# Side-chain swaps in a minibinder against a Pleomorphomonas GST N-terminal domain-containing protein

A proline lodged within a helix was the most distinctive residue of the site. It belonged to a GST N-terminal domain-containing protein from Pleomorphomonas, and the sequence used may cover just one domain.

Target: MSLISENPVLFVKHGCPFCLKVRLYLLEAGLIDTVTLRESRSPEEEDAMKAELSPHLAKVSYPTLRLGDTYMTESDDIIAHFVKEGGPAPAQLPTFQAYVDGPFKQLLALYKENAELKQGA

Starting 67-residue minibinder: MKEEEEEREEEKRAKREILEELFEYAEELAEEILEQREKKGQKPSKKVEKFIKKLRELLKYLEELAE

Structure prediction before any mutation:
Amino acid sequence: MSLISENPVLFVKHGCPFCLKVRLYLLEAGLIDTVTLRESRSPEEEDAMKAELSPHLAKVSYPTLRLGDTYMTESDDIIAHFVKEGGPAPAQLPTFQAYVDGPFKQLLALYKENAELKQGA
Amino acid sequence: MKEEEEEREEEKRAKREILEELFEYAEELAEEILEQREKKGQKPSKKVEKFIKKLRELLKYLEELAE
């Protein structure tokens, strides 16, 4: 287990399915309190988050995990990081698996449909 | 003994709250899709109905765990 002097920071967007995937993993794994959560809920928070992330990422995206001076993107890579540090395997987490195998996949399809409908307007 | 039960119940409620956030977002998205399809004269989406049904099933599952 890696205990750092400062908590990792998880940058999330409210309602984002990939962000919820990581949040659910951390909660069910018992790790949610080891992470500082930053969520974009106001224009000021959004500006601050973008200002911090844009120098370190080719493209600002969510979720992003800050580990000291490094930044990690991609929800599955972030989860894999916590597994490597001693967290439980995602396959052992029934609520997480129910989310990923069910509504998460369908929500991604709905995101695609909505985007296509707006593009064809 | 009671302290451990309270921690388990609190975790279950926290899981439910996270998934309820997803449910709220999904309802908003479904409403957008229905509006866009109506503007184009298209029929309601069966994919949206199926998705909402599956979300309700997952939410009921979490409510049973919290109780």

All structures and binding effects here were computed, and none is an experimental finding. Each step altered the best design so far, the reference, and its swaps were carried forward only if they improved on it. Swaps always refer to the binder.

## Step 1: E21T

Applied to the starting design, E21T strongly favored predicted binding. The start had no reliable docking position, whereas the variant settled with T21, on its first helix, just brushing target H14, G15 and L20. With so light a contact, the gain probably came from removing a long, charged side chain near the leucine. This became the reference.

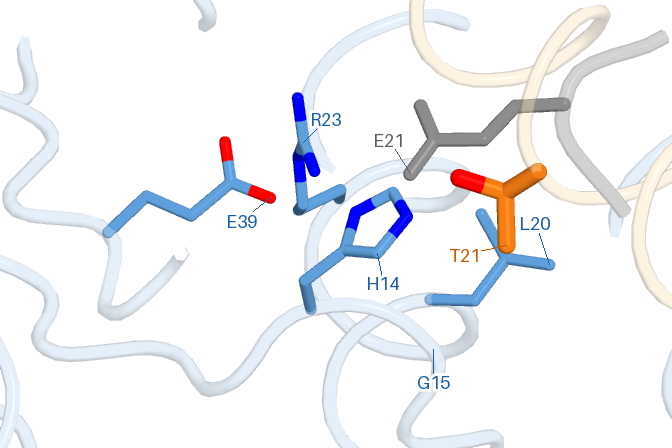
E21T, with the old side chain in gray, the new in orange, and target H14, G15, L20, R23 and E39 in blue. In every panel, a dashed line is a polar contact in that particular model; the text follows the consensus of the predictions, so the two can differ.

## Step 2: E7V, Q36R, K39R and Y61L

Adding E7V, Q36R, K39R and Y61L was expected to tighten binding. V7 still lay against target D33, but without the glutamate's like charge. R36 kept target L117 and reached K118, despite their shared positive charge, while position 39 remained without a lasting contact. On the second helix, L61 held target T95 but gave up P94 and A98. Relief of repulsion may have helped, though no swap was isolated. All four were kept.

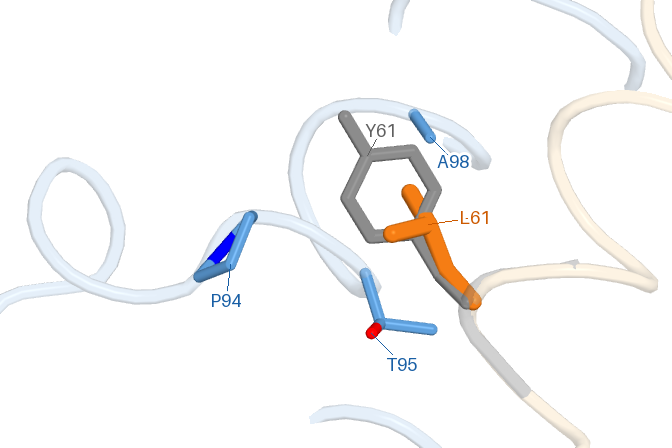
Y61L beside target P94, T95 and A98.

## Step 3: L58I

With L58I, predicted affinity fell below the reference. This second-helix leucine had rested on target T95, A98, Y99 and P103, the helical proline. Isoleucine lost T95, and binder L55 came off P103, suggesting that branching near the backbone suited this patch less well.

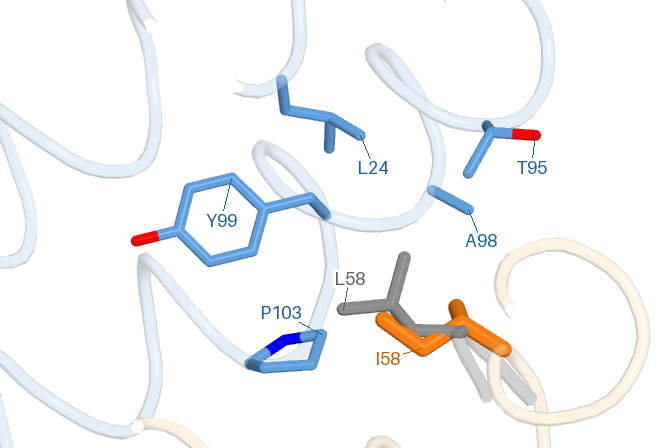
L58I among target L24, T95, A98, Y99 and P103.

## Step 4: L22M, L61Q, L65V and A66R

Applied together, L22M, L61Q, L65V and A66R strongly disfavored modelled binding. The three leucines had covered target L20, L27, E28 and T95, while A66 had only grazed L27. The variant could not be placed reliably. Disturbing several hydrophobic contacts at once was a plausible cause.

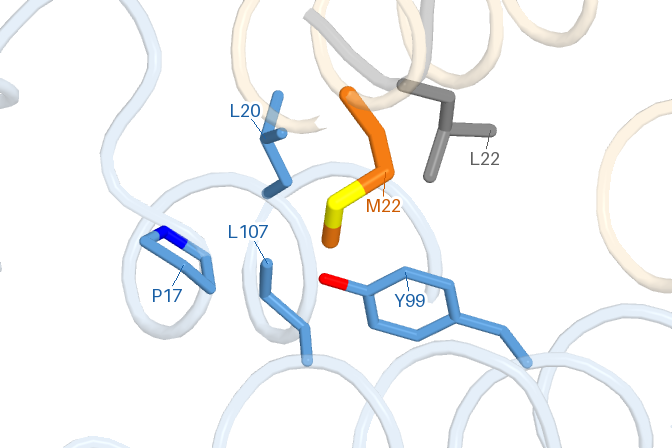
L22M near target P17, L20, Y99 and L107.

## Step 5: K15H, K40Q, K50F and L55D

Adding K15H, K40Q, K50F and L55D was predicted to make binding much weaker, and no dependable complex emerged. K15 had skimmed target L27, K40 had hydrogen-bonded to the target backbone at L117 and G120, and K50 had leaned on target Q106. L55D put a charge where leucine had met target P103, making it a suspect, though an unproven one.

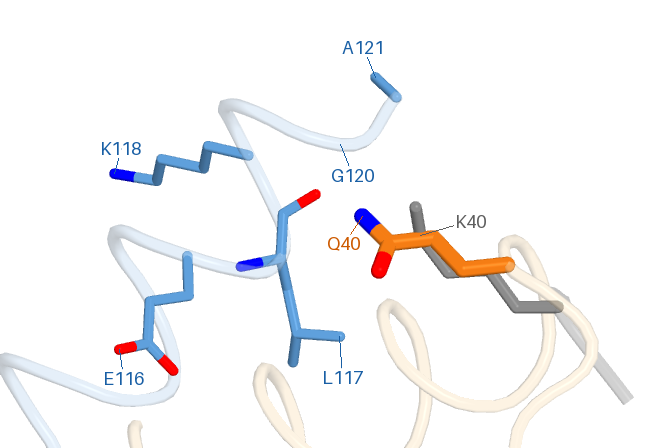
K40Q, with the variant laid onto the earlier design's pose, near target L117, K118 and G120.

## Step 6: M1L, E32A, I33F and F51Y

With M1L, E32A, I33F and F51Y, computed affinity dropped sharply, and the docking became uncertain. M1 had no stable partner, but alanine could not replace the hydrogen bond from E32 to target N114. I33 had fitted among target L110, E113, N114 and L117, and F51 against target P103, Q106, L107 and L110. Extra bulk or a hydroxyl may have been hard to accommodate in those leucine-lined spots.

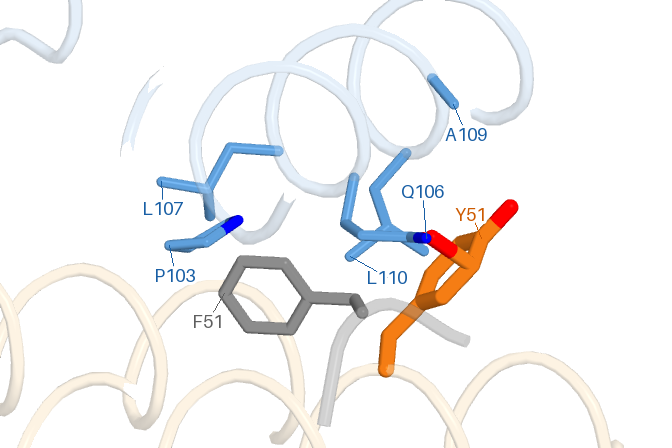
F51Y beside target P103, Q106, L107 and L110.

## Step 7: I33V

Applied to the reference, I33V was about neutral for predicted binding. Valine kept target E113 and N114 but no longer reached L110 or L117, and binder L55 slipped off target P103. The contacts did not explain why these losses cost so little.

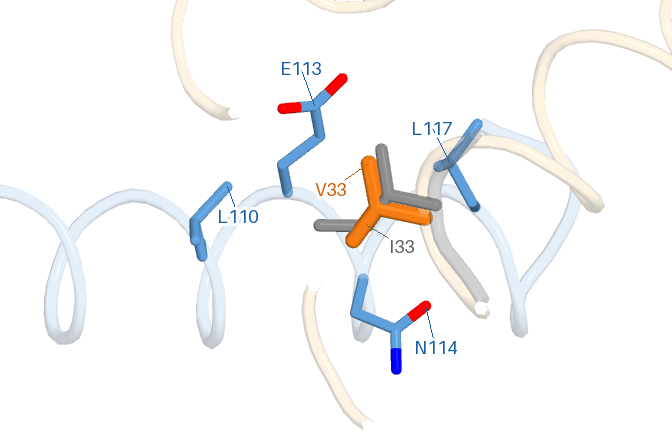
I33V facing target L110, E113, N114 and L117.

## Step 8: V7I, E24D, L29Y and L55T

Adding V7I, E24D, L29Y and L55T was expected to weaken binding greatly. I7 still met target D33, and D24 preserved the hydrogen bond to target H14. Y29, however, kept only target Y111, losing L110 and N114, and T55 scarcely reached target P103. Poorer nonpolar packing at these two positions seemed the likeliest explanation, although contacts also loosened elsewhere along the first helix.

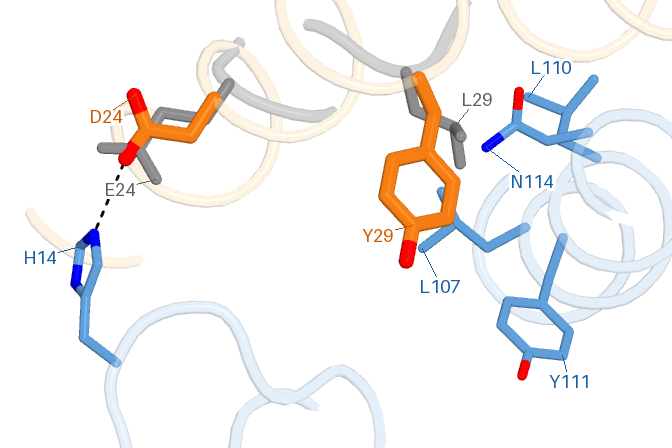
L29Y and E24D with target H14, L110, Y111 and N114.

## Step 9: L58F

L58F left predicted affinity diminished. The ring retained all the leucine's partners and added target L24, yet binder I18 lost target L20. The larger residue may have nudged the binder out of its fit, so that a local gain came at a cost elsewhere.

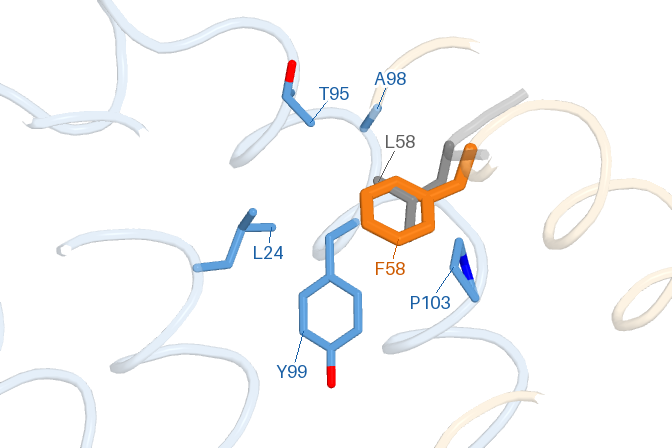
L58F among target L24, T95, A98, Y99 and P103.

## Step 10: Y25I, L29I, Q42K and K54R

Applied as a set, Y25I, L29I, Q42K and K54R favored modelled binding. I25 gave up a hydrogen bond to the backbone of target G15 but stayed against G15 and L107. I29 kept the leucine's partners, and K42, in the loop, remained marginal. R54 traded target G102 for Q106 while holding P103. Elsewhere, binder T21 closed on target H14, and binder R36 hydrogen-bonded to target N114. The helices may simply have seated better, and all four swaps entered the reference.

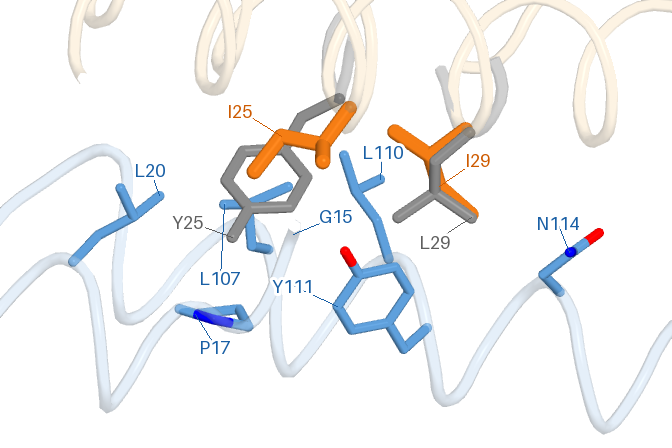
Y25I and L29I with target G15, L107, L110, Y111 and N114.

## Step 11: K2V, E11K, R37F and L58F

Adding K2V, E11K, R37F and L58F made predicted binding far weaker. Position 2 had little contact to lose, but K11 drew away from target L27, and F37 forfeited both a salt bridge to target E113 and contact with L117. F58, already unfavorable alone, again reached target L24. The broken charge pair probably compounded that cost.

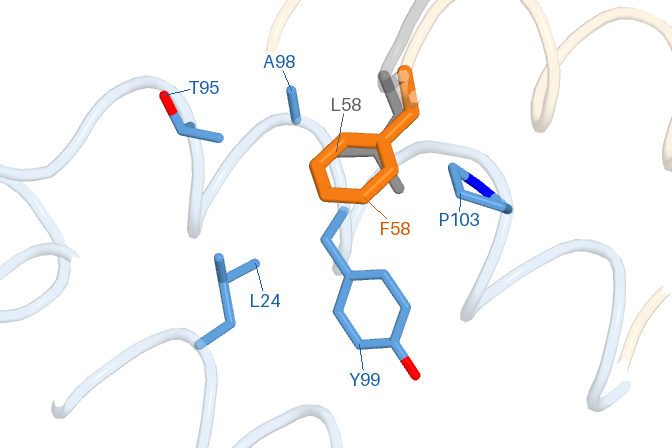
L58F with target L24, T95, A98, Y99 and P103.

## Step 12: I33W

With I33W, computed affinity declined. Isoleucine had sat among target L110, E113, N114 and L117, whereas tryptophan found no lasting contact, and binder I29 lost target Y111 and N114. The indole was presumably too large for the space.

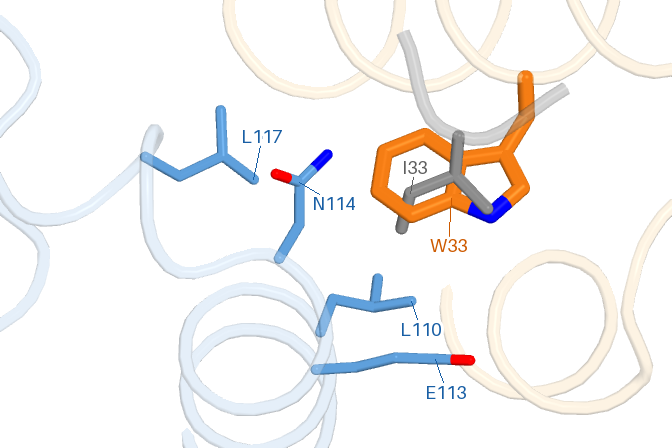
I33W near target L110, E113, N114 and L117.

## Step 13: K40Q

Applied alone, K40Q was essentially neutral for predicted binding. Lysine had rested on target L117 and hydrogen-bonded to the backbone of G120, while glutamine bonded to the backbone of L117. One donor apparently stood in for another, which argued against this swap having driven the loss in step 5. The reference kept lysine.

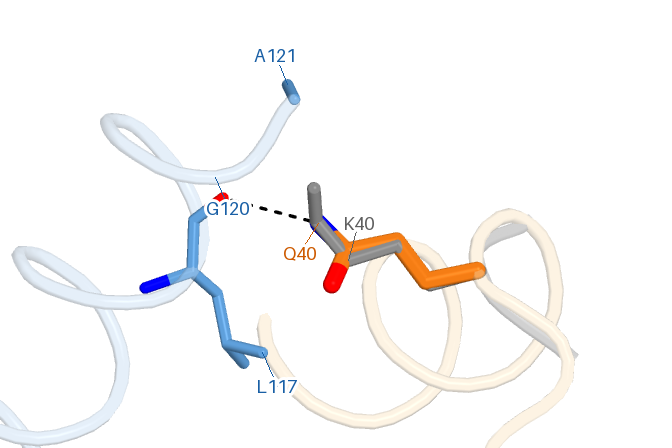
K40Q beside target L117, G120 and A121.

## Step 14: E10F, K15R, K40L and L58I

Adding E10F, K15R, K40L and L58I was expected to weaken binding. F10 gained packing against target I32 and D33, although binder A14 lost I32. R15 and I58 kept their predecessors' partners, but L40 could not hydrogen-bond to the target backbone. That loss may have contributed, as may L58I, which had been unfavorable alone.

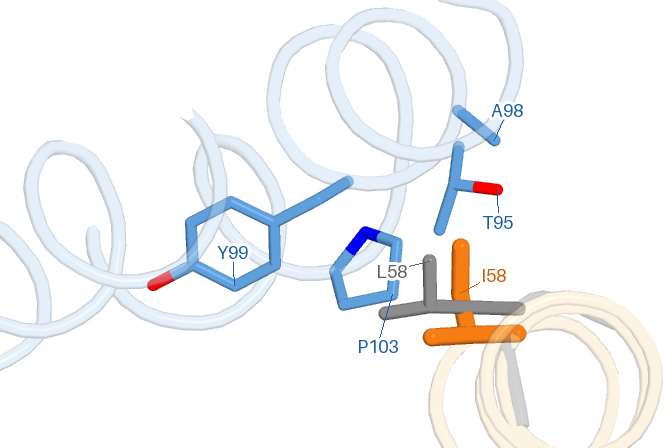
L58I beside target T95, A98, Y99 and P103.

## Step 15: T21L, E24Y, I33T and F51I

With T21L, E24Y, I33T and F51I, modelled affinity fell far below the reference. Target H14 lost both its packing with position 21 and its hydrogen bond with position 24. T33 bonded to target N114, but binder E32 and R36 stopped doing so, and I51 missed target P103 and L107. The damage appeared to be spread across the interface.

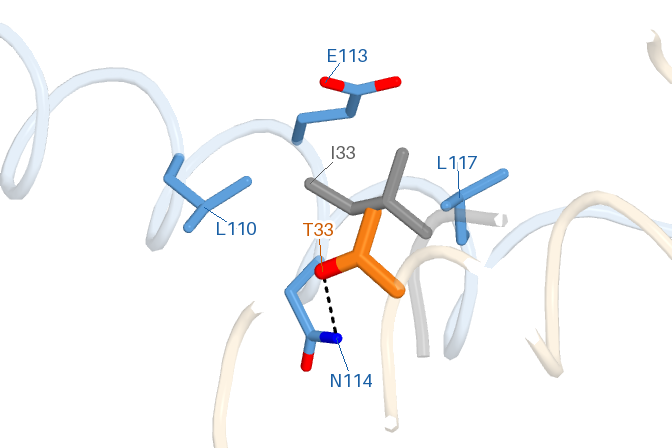
I33T facing target L110, E113, N114 and L117.

## Step 16: R36Q

Applied to the reference, the reversion R36Q left predicted binding about the same. Glutamine stayed against target L117 and K118, shedding both the hydrogen bond to N114 and the repulsion with K118. Binder E32 also formed a salt bridge with that lysine. Gains and losses seemingly cancelled, and arginine stayed.

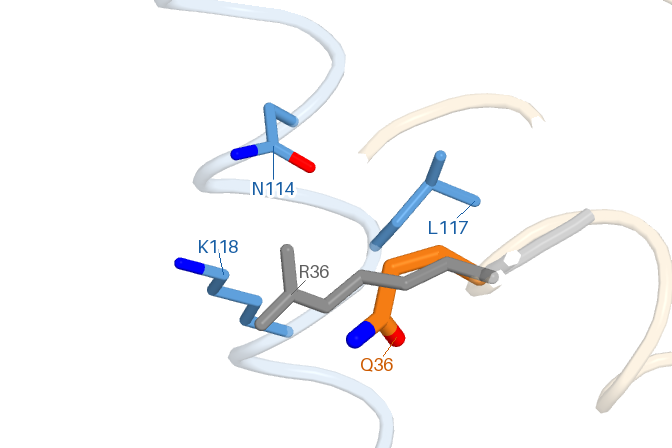
R36Q with target N114, L117 and K118.

## Step 17: K47V

Adding K47V was predicted to weaken binding. This second-helix lysine had only brushed target L110 and E113, whereas valine packed against L110. Binder K15 lost target L27 and binder R54 lost target Q106, but other contacts formed, so the cause was unclear. A positive charge near target E113 may have been useful.

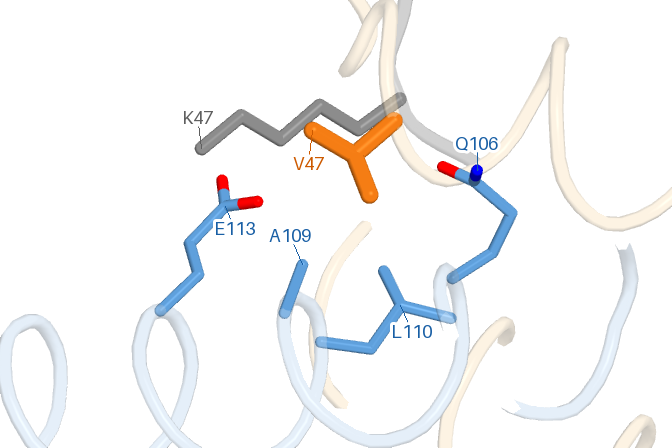
K47V near target Q106, A109, L110 and E113.

## Step 18: A14T

With A14T, predicted affinity was roughly retained. Threonine kept target I32 and added L27, while binder I18 shifted from target L27 to L24. This looked like a redistribution of packing along the first helix, and alanine stayed.

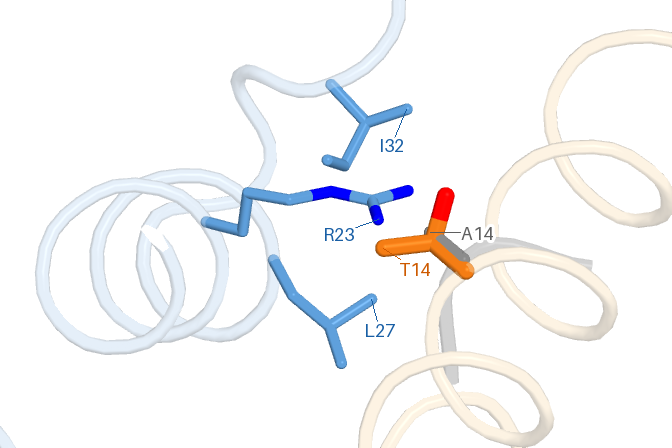
A14T beside target R23, L27 and I32.

## The resulting design

The best design came from step 10, with predicted binding far better than the start. It carried E7V, E21T, Y25I, L29I, Q36R, K39R, Q42K, K54R and Y61L.

Final sequence: MKEEEEVREEEKRAKREILETLFEIAEEIAEEILERRERKGKKPSKKVEKFIKRLRELLKLLEELAE

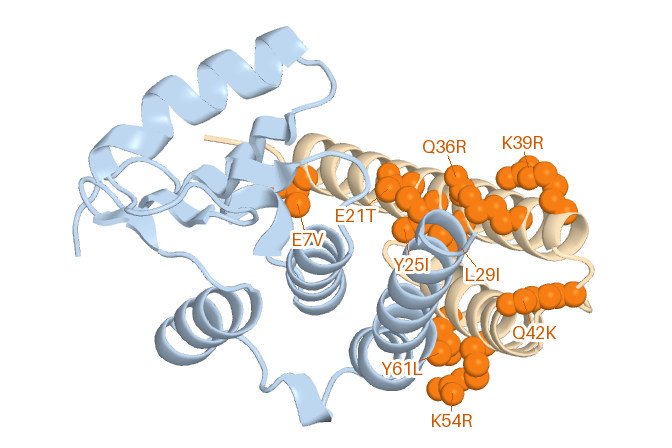
The whole final complex, with the target pale blue, the binder pale orange and side chains that differ from the start as orange spheres.

## What the target asked of a binder

The predictions favored a mostly aliphatic face of moderate bulk. The clearest preference was threonine over glutamate at binder position 21, beside target H14 and L20. Binder I18 and L22 also covered that leucine, while I25, I29 and I33 followed the target helix from L107 to L117. Position 33 tolerated valine but not tryptophan. On the second helix, F51, L55 and L58 gathered around target P103, and at position 58 leucine outperformed both isoleucine and phenylalanine.

Around this core, the favored design paired binder E17 with target R23, E24 with target H14, E32 with target N114 and R37 with target E113, though none of these pairs was tested alone. Binder positions 36 and 40 accepted glutamine and position 14 accepted threonine, while position 47 preferred lysine to valine.

The predictions argued against enlarging the aliphatic core residues into aromatics. Less certainly, since those swaps came in groups, they also argued against putting polar residues at position 55, replacing F51 or breaking the polar pairs at the rim.